# A nanobody against a magnesium chelatase domain

A glycine in one strand of the target offers its backbone to the nanobody's CDR3 loop, beside a helix bearing exposed leucines. The target is a magnesium chelatase domain-containing protein from Bacilli, possibly just one domain of it.

Target sequence: KPTDVIIGEVGLTGEVRRVSRIEQRVMEAAKLGFKRAIIPERNIGGWNPPDDIEIIGVKNVAEALHKTLGG

Starting nanobody: EVQLVESGGGLVQPGGSLRLSCTASGMIFRINAMGWYRQAPGNQRELAATINSRGVTDYADSVKGRFTISRDKNTVYLQMNSLKPEDTAVYYCHLFDSIGEGYYLTYWGQGTQVTVSS

Predicted starting complex, target first:
């Protein structure tokens, strides 16, 4: 059962684009029991992430998958 | 619960071929991509090949021209030709599932060993 969720808009070339309502989306992921939210790098900052979920910023799907492997 | 079941690994001589397959089952929403990653002893898991829902493929430089990825619904295949000792690794099936509105989950198979040795 995965503990990582990837949040973002994934384009044809694998880019992970910024999304609206990132703070609410991350809070929902935390409530659902996910331990890490992998989000667009451009969504980092300007809001306070919940303490019970780790936030990792990425530019593309390849980087996101690498982060899920590394733990 | 999502499960990825891999098969097709084994021992093969240099220059030989193997065909890996992986079938995804369970609560899958919409397959965004499937693929194969590999991990040799002492190394990090690295991309070998992926194929997305539009049929766009991506290959590691080290396998281009030798490996071919294909997908039929929930099953992904990796045809591995002209195998070299450096292709020895555990090959892991990967599923990138789109669960709606910009949320994705990733799943990994248990791995299947490929050993290329004389």
């Amino acid at each position: 059962k995965p503990t990582d969720v990837i949040i973002g808009e994934v384009g044809l070339t694998g880019e992970v684009r910024r999304v609206s309502r990132i703070e609410q989306r991350v809070m929902e992921a935390a409530k659902l029991g996910f331990k890490r939210a992998i989000i667009p790098e451009r969504n980092i900052g300007g809001w306070n992430p919940p303490d019970d979920i780790e936030i990792i910023g990425v530019k593309n799907v390849a980087e996101a998958l690498h982060k899920t492997l590394g733990g | 619960e999502v499960q990825l079941v891999e098969s097709g690994g084994g021992l093969v001589q240099p220059g030989g071929s193997l065909r890996l397959s992986c079938t995804a089952s369970g609560m899958i929403f919409r397959i965004n991509a499937m693929g194969w990653y590999r991990q040799a002893p002492g190394n990090q898991r690295e991309l070998a090949a992926t194929i997305n829902s539009r049929g766009v493929t991506d290959y590691a430089d080290s396998v281009k021209g030798r490996f071919t990825i294909s997908r039929d619904k929930n099953t992904v295949y990796l045809q591995m030709n002209s195998l070299k000792p450096e292709d020895t690794a555990v090959y892991y099936c990967h599923l990138f599932d789109s669960i709606g509105e910009g949320y994705y989950l990733t799943y990994w198979g248990q791995g299947t060993q490929v050993t290329v040795s004389s």

All structures and binding changes here are computed, not measured. Numbering is sequential along each chain, not by an antibody scheme. Each mutant is built on the running best and compared with it. Substitutions are always in the binder, and their contact partners belong to the target.

## Thr106→Val

Thr106, in CDR3, rests against Leu65 of the target helix. Is the valine mutant predicted to be the better binder?

Yes, and it becomes the running best. Valine replaces a hydroxyl with a methyl, keeps Leu65 and adds Thr68. A snugger fit may contribute, though this does not show that the position must be nonpolar.

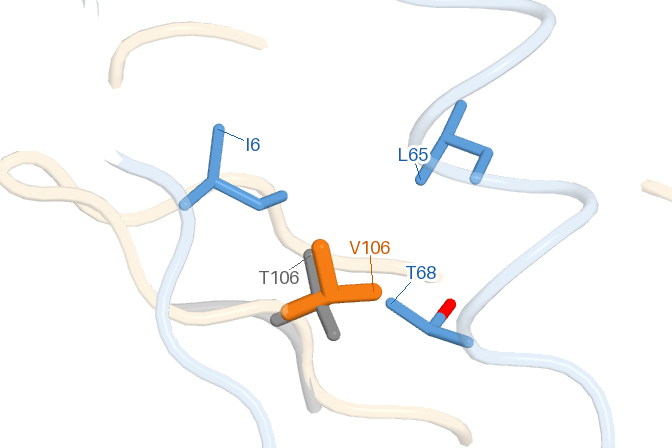
Thr106→Val near Ile6, Leu65 and Thr68, with the old side chain gray, the new one orange and target residues blue. Here and below, any dashes link polar atoms that lie close in one sampled model; the description keeps to bonds found in a majority of the models.

## Asn52→Leu and Gly102→Gln

Asn52, in CDR2, grazes Leu12, while Gly102, in CDR3, forms a backbone hydrogen bond with Gly8. Are these substitutions likely to make the binder stickier?

No, binding is likely unchanged, and neither is kept. Leu52 brushes Leu12 and Gly14. Gln102 lies against Gly8, Glu9 and Val19 and hydrogen-bonds to Glu9 and Arg25. Those bonds may only repay the cost of displacing water.

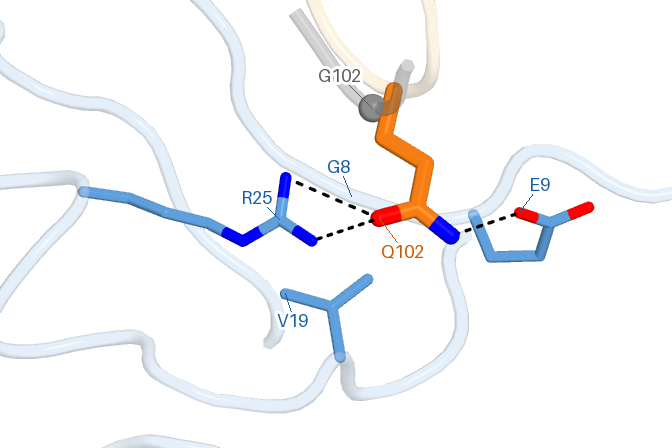
Gly102→Gln near target Gly8, Glu9, Val19 and Arg25.

## Gly102→Phe

Gly102 offers Gly8 only its backbone. Does binding get worse or better with phenylalanine here?

Better, most likely, so this becomes the running best. The backbone bond survives, and the ring covers Gly8, Glu9 and Val19. The target glycine's lack of a side chain probably leaves room for a flat ring.

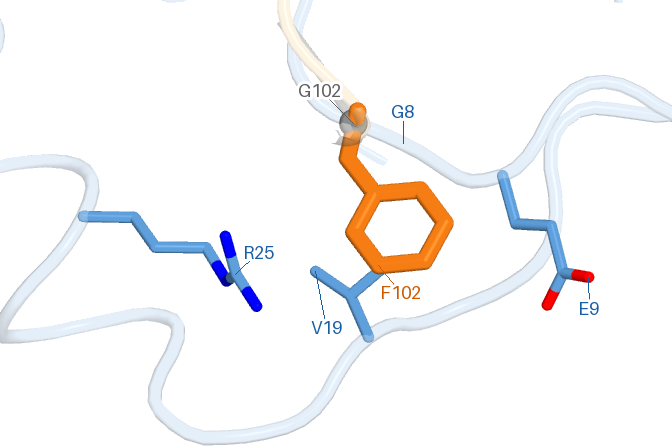
Gly102→Phe near target Gly8, Glu9, Val19 and Arg25.

## Phe102→Gln, Tyr104→Phe and Val106→Tyr

Phe102 covers the Gly8 patch. Tyr104 pairs its backbone with Ile6 and leans on Ile6 and Val10, while Val106 touches Ile6, Leu65 and Thr68. Do these substitutions leave binding intact?

No, predicted binding is severely impaired, and they are dropped. No reliable bound arrangement emerges, so contacts cannot identify the cause.

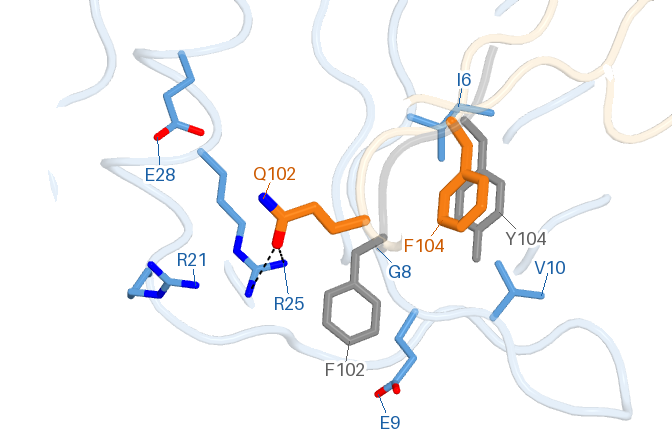
Phe102→Gln and Tyr104→Phe with target Ile6, Gly8, Glu9, Val10, Arg21, Arg25 and Glu28.

## Tyr103→Gln and Tyr107→Leu

In CDR3, Tyr103 lies against Ile7 and Arg25, and Tyr107 against Pro2. Is this mutant predicted to bind better?

No, it is predicted worse and is set aside. Leu107 still meets Pro2, but Gln103 only skims Ile6. Losing the ring at 103 is a plausible cause, though neither substitution is isolated.

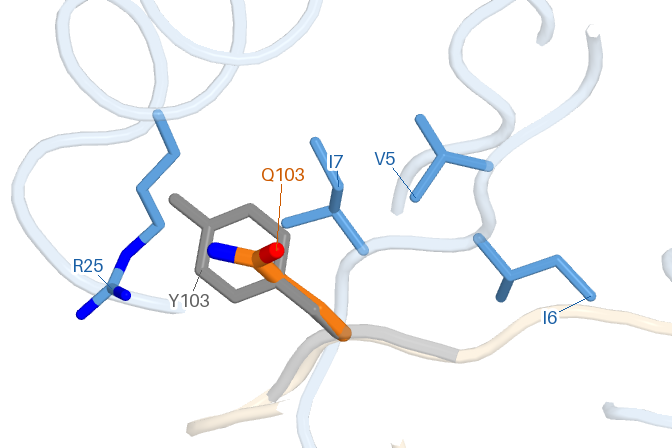
Tyr103→Gln near target Val5, Ile6, Ile7 and Arg25.

## Phe102→Met

Phe102 spans Gly8, Glu9 and Val19. Is methionine likely to make the binder stickier?

No, likely less sticky, so phenylalanine stays. Methionine keeps the backbone bond and touches Gly8 and Val19, but loses Glu9. A flexible chain probably covers this patch less well than a ring.

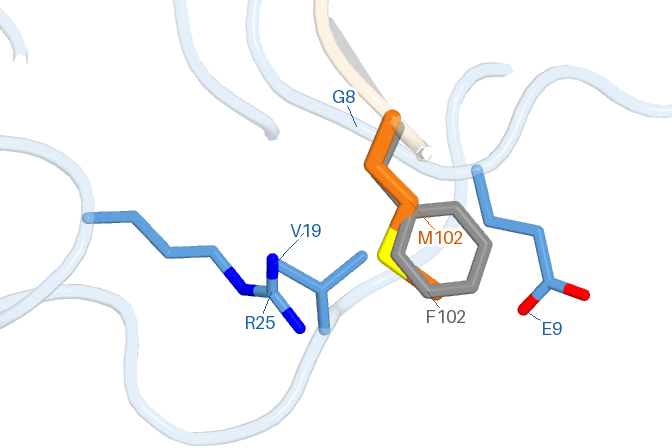
Phe102→Met near target Gly8, Glu9, Val19 and Arg25.

## Tyr104→Gly

Tyr104 meets Ile6 with its backbone, and Ile6 and Val10 with its side chain. Which way does binding move with glycine?

Most likely far downward, and tyrosine stays. The backbone bond persists, but the side-chain packing vanishes, and Phe102 trades packing on Gly8 for Arg25. Glycine probably leaves a hollow and loosens the loop.

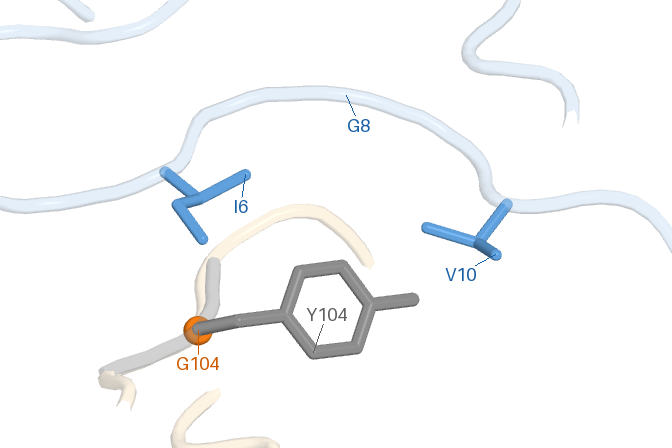
Tyr104→Gly near target Ile6, Gly8 and Val10.

## Phe96→Asn, Phe102→Leu and Tyr104→Phe

Phe96, in CDR3, touches Ile6, Val10 and Val61. It shares the first two with Tyr104, while Phe102 covers Gly8. Does binding survive these substitutions?

It is predicted to suffer badly, and none is kept. The model cannot place the binder with confidence. Polar asparagine among nonpolar residues is one suspect, but any of the substitutions could contribute.

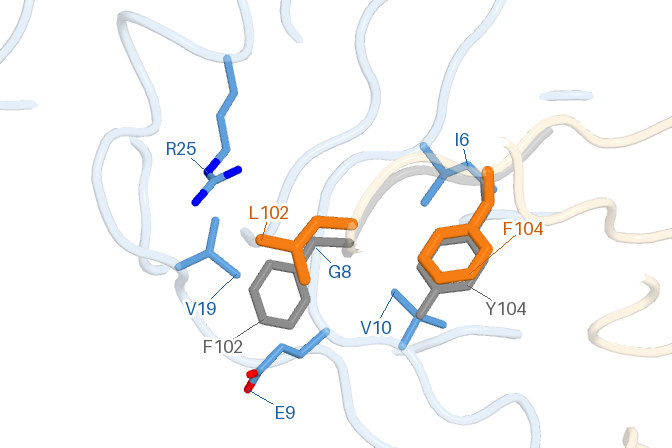
Phe102→Leu and Tyr104→Phe with target Ile6, Gly8, Glu9, Val10, Val19 and Arg25.

## Phe102→Met and Tyr104→Leu

These rings cover the Gly8 patch and the Ile6–Val10 patch, respectively. Is a mutant without them predicted to be the better binder?

No, it is predicted far worse and is discarded. Both backbone bonds remain, Met102 touches Glu9, Val19 and Arg25, and Leu104 still reaches Ile6 and Val10. Binder Phe96, however, trades Val10 for Leu65. Methionine alone costs less, suggesting that leucine fills tyrosine's space poorly.

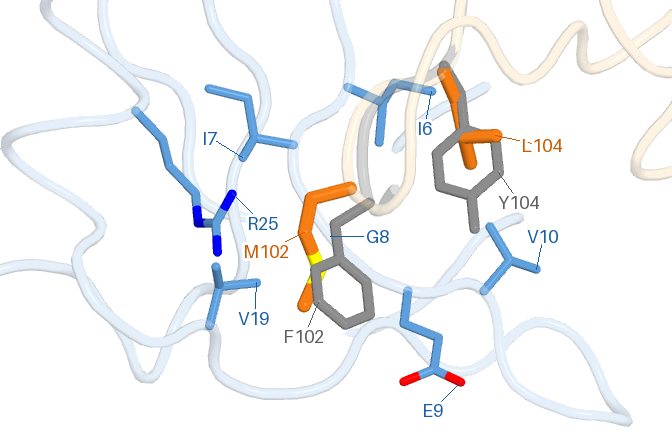
Phe102→Met and Tyr104→Leu with target Ile6, Ile7, Gly8, Glu9, Val10, Val19 and Arg25.

## Ser98→Glu and Leu105→Val

In CDR3, Ser98 has no lasting target contact, while Leu105 touches Pro2, Val5 and Phe34. Is this pair likely to make the binder stickier?

Yes, likely stickier, and both join the running best. Glu98 makes no steady contact, and Val105 loses Val5. In the framework, Tyr37 gains Leu69 and a hydrogen bond to His66, while Arg45 leaves Leu69. Valine's preference for extended backbones may help, but the credit cannot be divided.

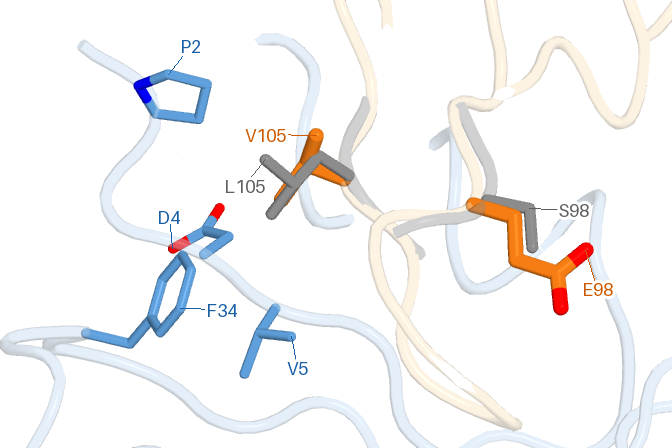
Leu105→Val and Ser98→Glu, with target Pro2, Asp4, Val5 and Phe34.

## Val105→Pro

Val105 sits against Pro2 and Phe34. Does proline make binding worse or better?

Much worse, most likely, so valine stays. No dependable complex is modelled. Proline lacks an amide hydrogen and restricts the backbone, which may disturb the neighboring pairing of Tyr104 with Ile6.

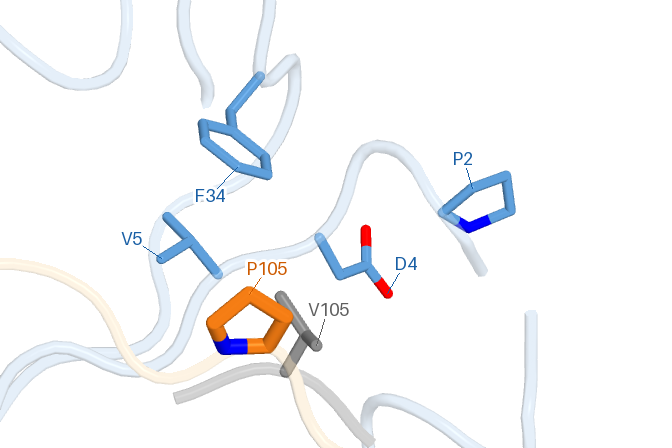
Val105→Pro near target Pro2, Asp4, Val5 and Phe34.

## Phe96→Trp

Phe96 nestles against Ile6, Val10 and Val61. Does tryptophan leave binding intact?

Yes, predicted binding is essentially untouched, and the running best stands. The larger ring adds Leu65, but binder Tyr104 stops packing against Ile6. The gain and loss may cancel.

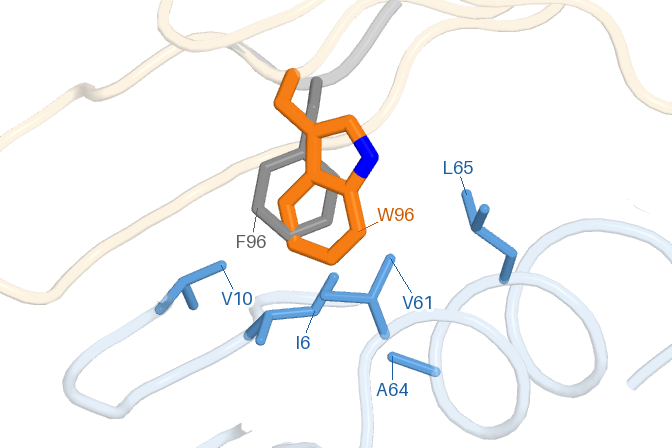
Phe96→Trp near target Ile6, Val10, Val61, Ala64 and Leu65.

## Val106→Asn

Val106 touches Leu65 and Thr68. Is the asparagine mutant predicted to bind better?

No, it is predicted comparable, and valine is retained. Asn106 keeps only Leu65, and binder Tyr37 loses His66 and Leu69, while Phe102 gains Arg25 and Val105 gains Val5. A small polar residue is evidently tolerated, so nonpolarity alone does not explain valine's earlier gain.

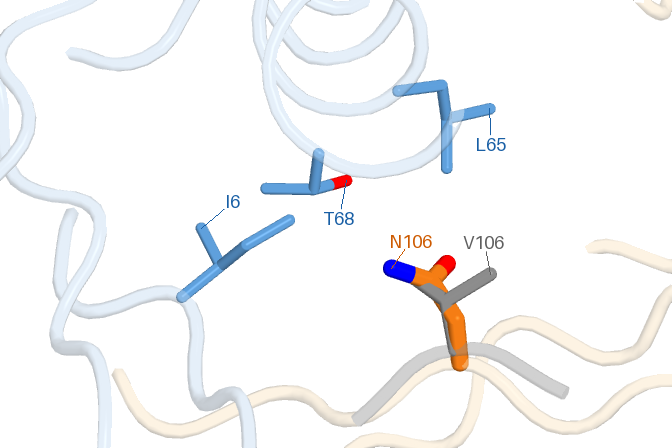
Val106→Asn near target Ile6, Leu65 and Thr68.

## His94→Asn and Phe102→Ala

His94, at the base of CDR3, rests on Leu65, and Phe102 covers Gly8, Glu9 and Val19. Are smaller side chains likely to make the binder stickier?

No, likely less sticky, and both are dropped. Asn94 hardly reaches Leu65, Ala102 keeps only its backbone bond, and binder Tyr37 loses His66 and Leu69. Reduced surface coverage at either position could explain the decline.

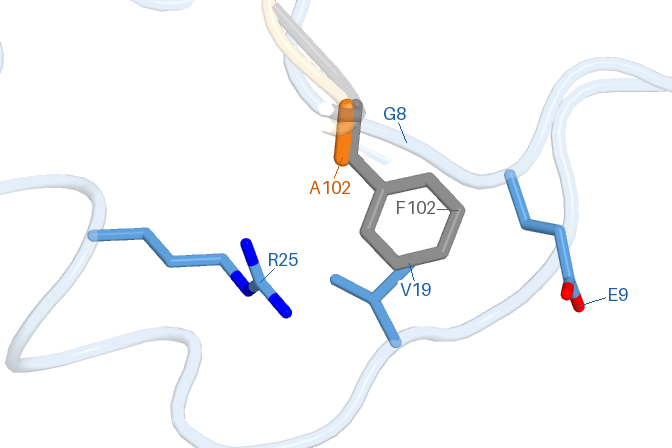
Phe102→Ala near target Gly8, Glu9, Val19 and Arg25.

## Arg54→Leu, Phe102→Leu and Tyr104→Ile

Arg54, in CDR2, skims Leu12. Phe102 lies over Gly8, and Tyr104 against Ile6 and Val10. Does binding get worse or better?

Worse, most likely, so the running best stands. Leu54 settles on Leu12, Leu102 touches Gly8, Glu9 and Arg25, and Ile104 keeps Ile6 and Val10, but binder Val106 loses Leu65. Branched chains may reach these surfaces without matching the rings' fit.

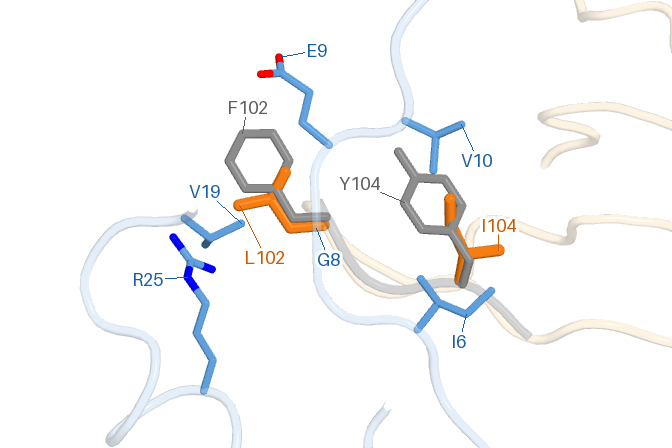
Phe102→Leu and Tyr104→Ile with target Ile6, Gly8, Glu9, Val10, Val19 and Arg25.

## Ala33→Ser, Val56→Ile and Phe96→Trp

Ala33 in CDR1 and Val56 in CDR2 make no steady target contact, while Phe96 touches Ile6, Val10 and Val61. Do these substitutions leave binding intact?

Yes, and they are predicted to improve it, giving a new running best. Trp96 meets Ile6, Val61, Ala64 and Leu65, while Ser33 and Ile56 stay off the interface. Tryptophan alone is neutral, so its companions may help indirectly, in a way the contacts do not reveal.

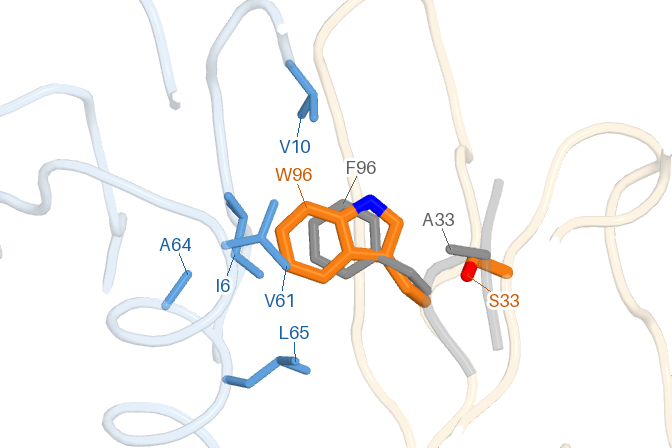
Phe96→Trp and Ala33→Ser, with target Ile6, Val10, Val61, Ala64 and Leu65.

## Phe102→Tyr

Phe102 lies across Gly8, Glu9 and Val19. Is tyrosine predicted to make the better binder?

No, it is predicted comparable, and phenylalanine stays. The same contacts remain, and binder Tyr103 gains a hydrogen bond to Glu28. The shared ring seems to be what counts.

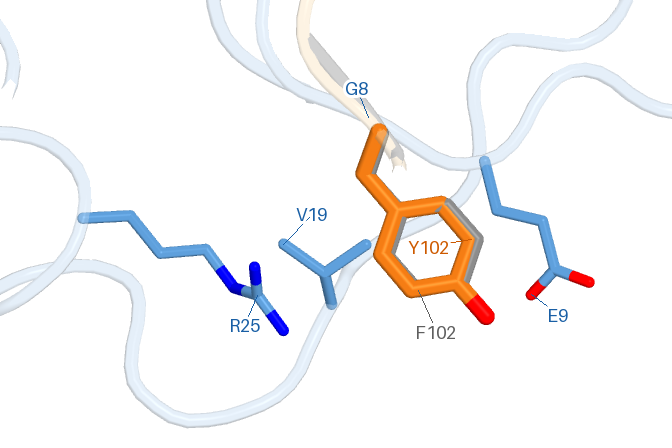
Phe102→Tyr near target Gly8, Glu9, Val19 and Arg25.

## Tyr104→Arg

Tyr104 presses against Ile6 and Val10 and hydrogen-bonds to the backbones of Ile6 and Gly8. Is arginine likely to make the binder stickier?

No, likely far less sticky, and it is discarded. Both hydrogen bonds survive, but the packing disappears. A flexible, charged side chain probably suits this nonpolar patch poorly.

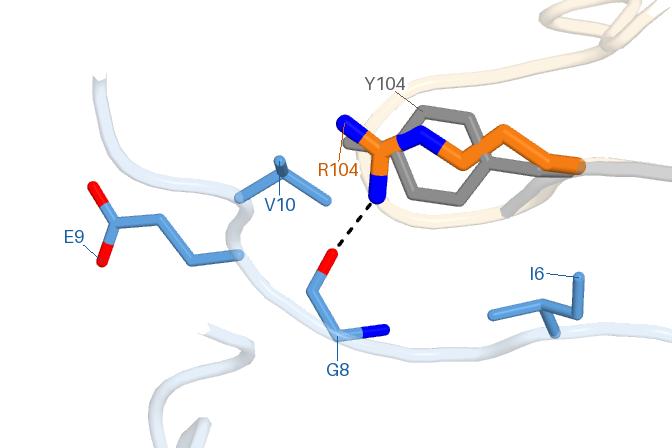
Tyr104→Arg near target Ile6, Gly8, Glu9 and Val10.

## Phe102→Leu, Tyr103→Phe and Tyr107→Leu

Phe102 covers the Gly8 patch and Tyr107 touches Pro2. Tyr103 lies against Ile7 and Arg25, hydrogen-bonding to the latter's backbone. Does binding get worse or better?

Far worse, most likely, and none is kept. Both leucines preserve their predecessors' contacts. Phe103 adds Val5, Glu28 and Ala29 but loses the hydrogen bond, and binder Tyr37 shifts from His66 and Leu69 to Leu65. The missing hydroxyl or either lost ring could be responsible.

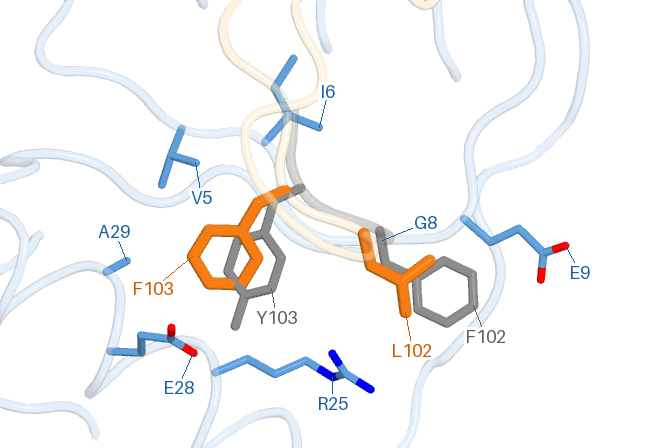
Phe102→Leu and Tyr103→Phe with target Val5, Ile6, Gly8, Glu9, Arg25, Glu28 and Ala29.

## The resulting design

The best design carries Ala33→Ser, Val56→Ile, Phe96→Trp, Ser98→Glu, Gly102→Phe, Leu105→Val and Thr106→Val. It is predicted to bind far better than the starting nanobody, with a confidently modelled interface.

Final sequence: EVQLVESGGGLVQPGGSLRLSCTASGMIFRINSMGWYRQAPGNQRELAATINSRGITDYADSVKGRFTISRDKNTVYLQMNSLKPEDTAVYYCHLWDEIGEFYYVVYWGQGTQVTVSS

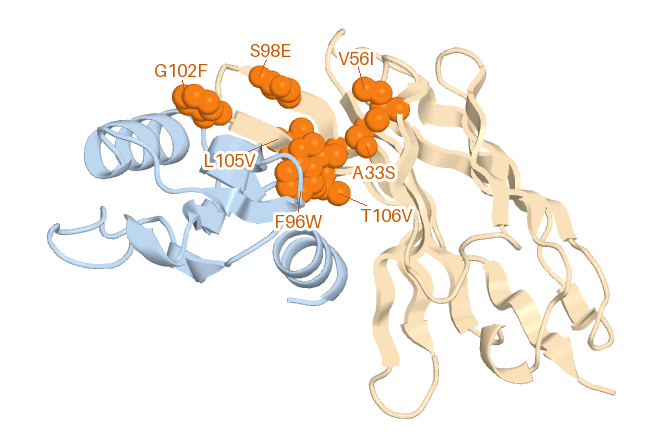
The final complex, with the target pale blue, the binder pale orange and side chains that differ from the start as orange spheres.

## What this target wants

The predictions favor a CDR3 whose backbone pairs with target Gly8 and Ile6 through binder positions 102 and 104. They favor phenylalanine or tyrosine at 102, over Gly8, Glu9 and Val19, and tyrosine at 104, against Ile6 and Val10. Tyrosines at 103 and 107 also appear worth keeping, although neither is changed alone.

Either phenylalanine or tryptophan at 96 suits the nonpolar surface around target Ile6 and Val61. Valine suits 105, beside Pro2 and Phe34, and 106 accepts valine or asparagine against Leu65. Binder His94 and framework Tyr37, Arg45, Leu47, Tyr92 and Trp108 cover the target helix around Leu65, His66 and Leu69.

The predictions disfavor glycine or arginine at 104, proline at 105, and trading the loop's rings for aliphatic or small polar side chains. Extra contacts or hydrogen bonds alone do not reliably improve predicted binding.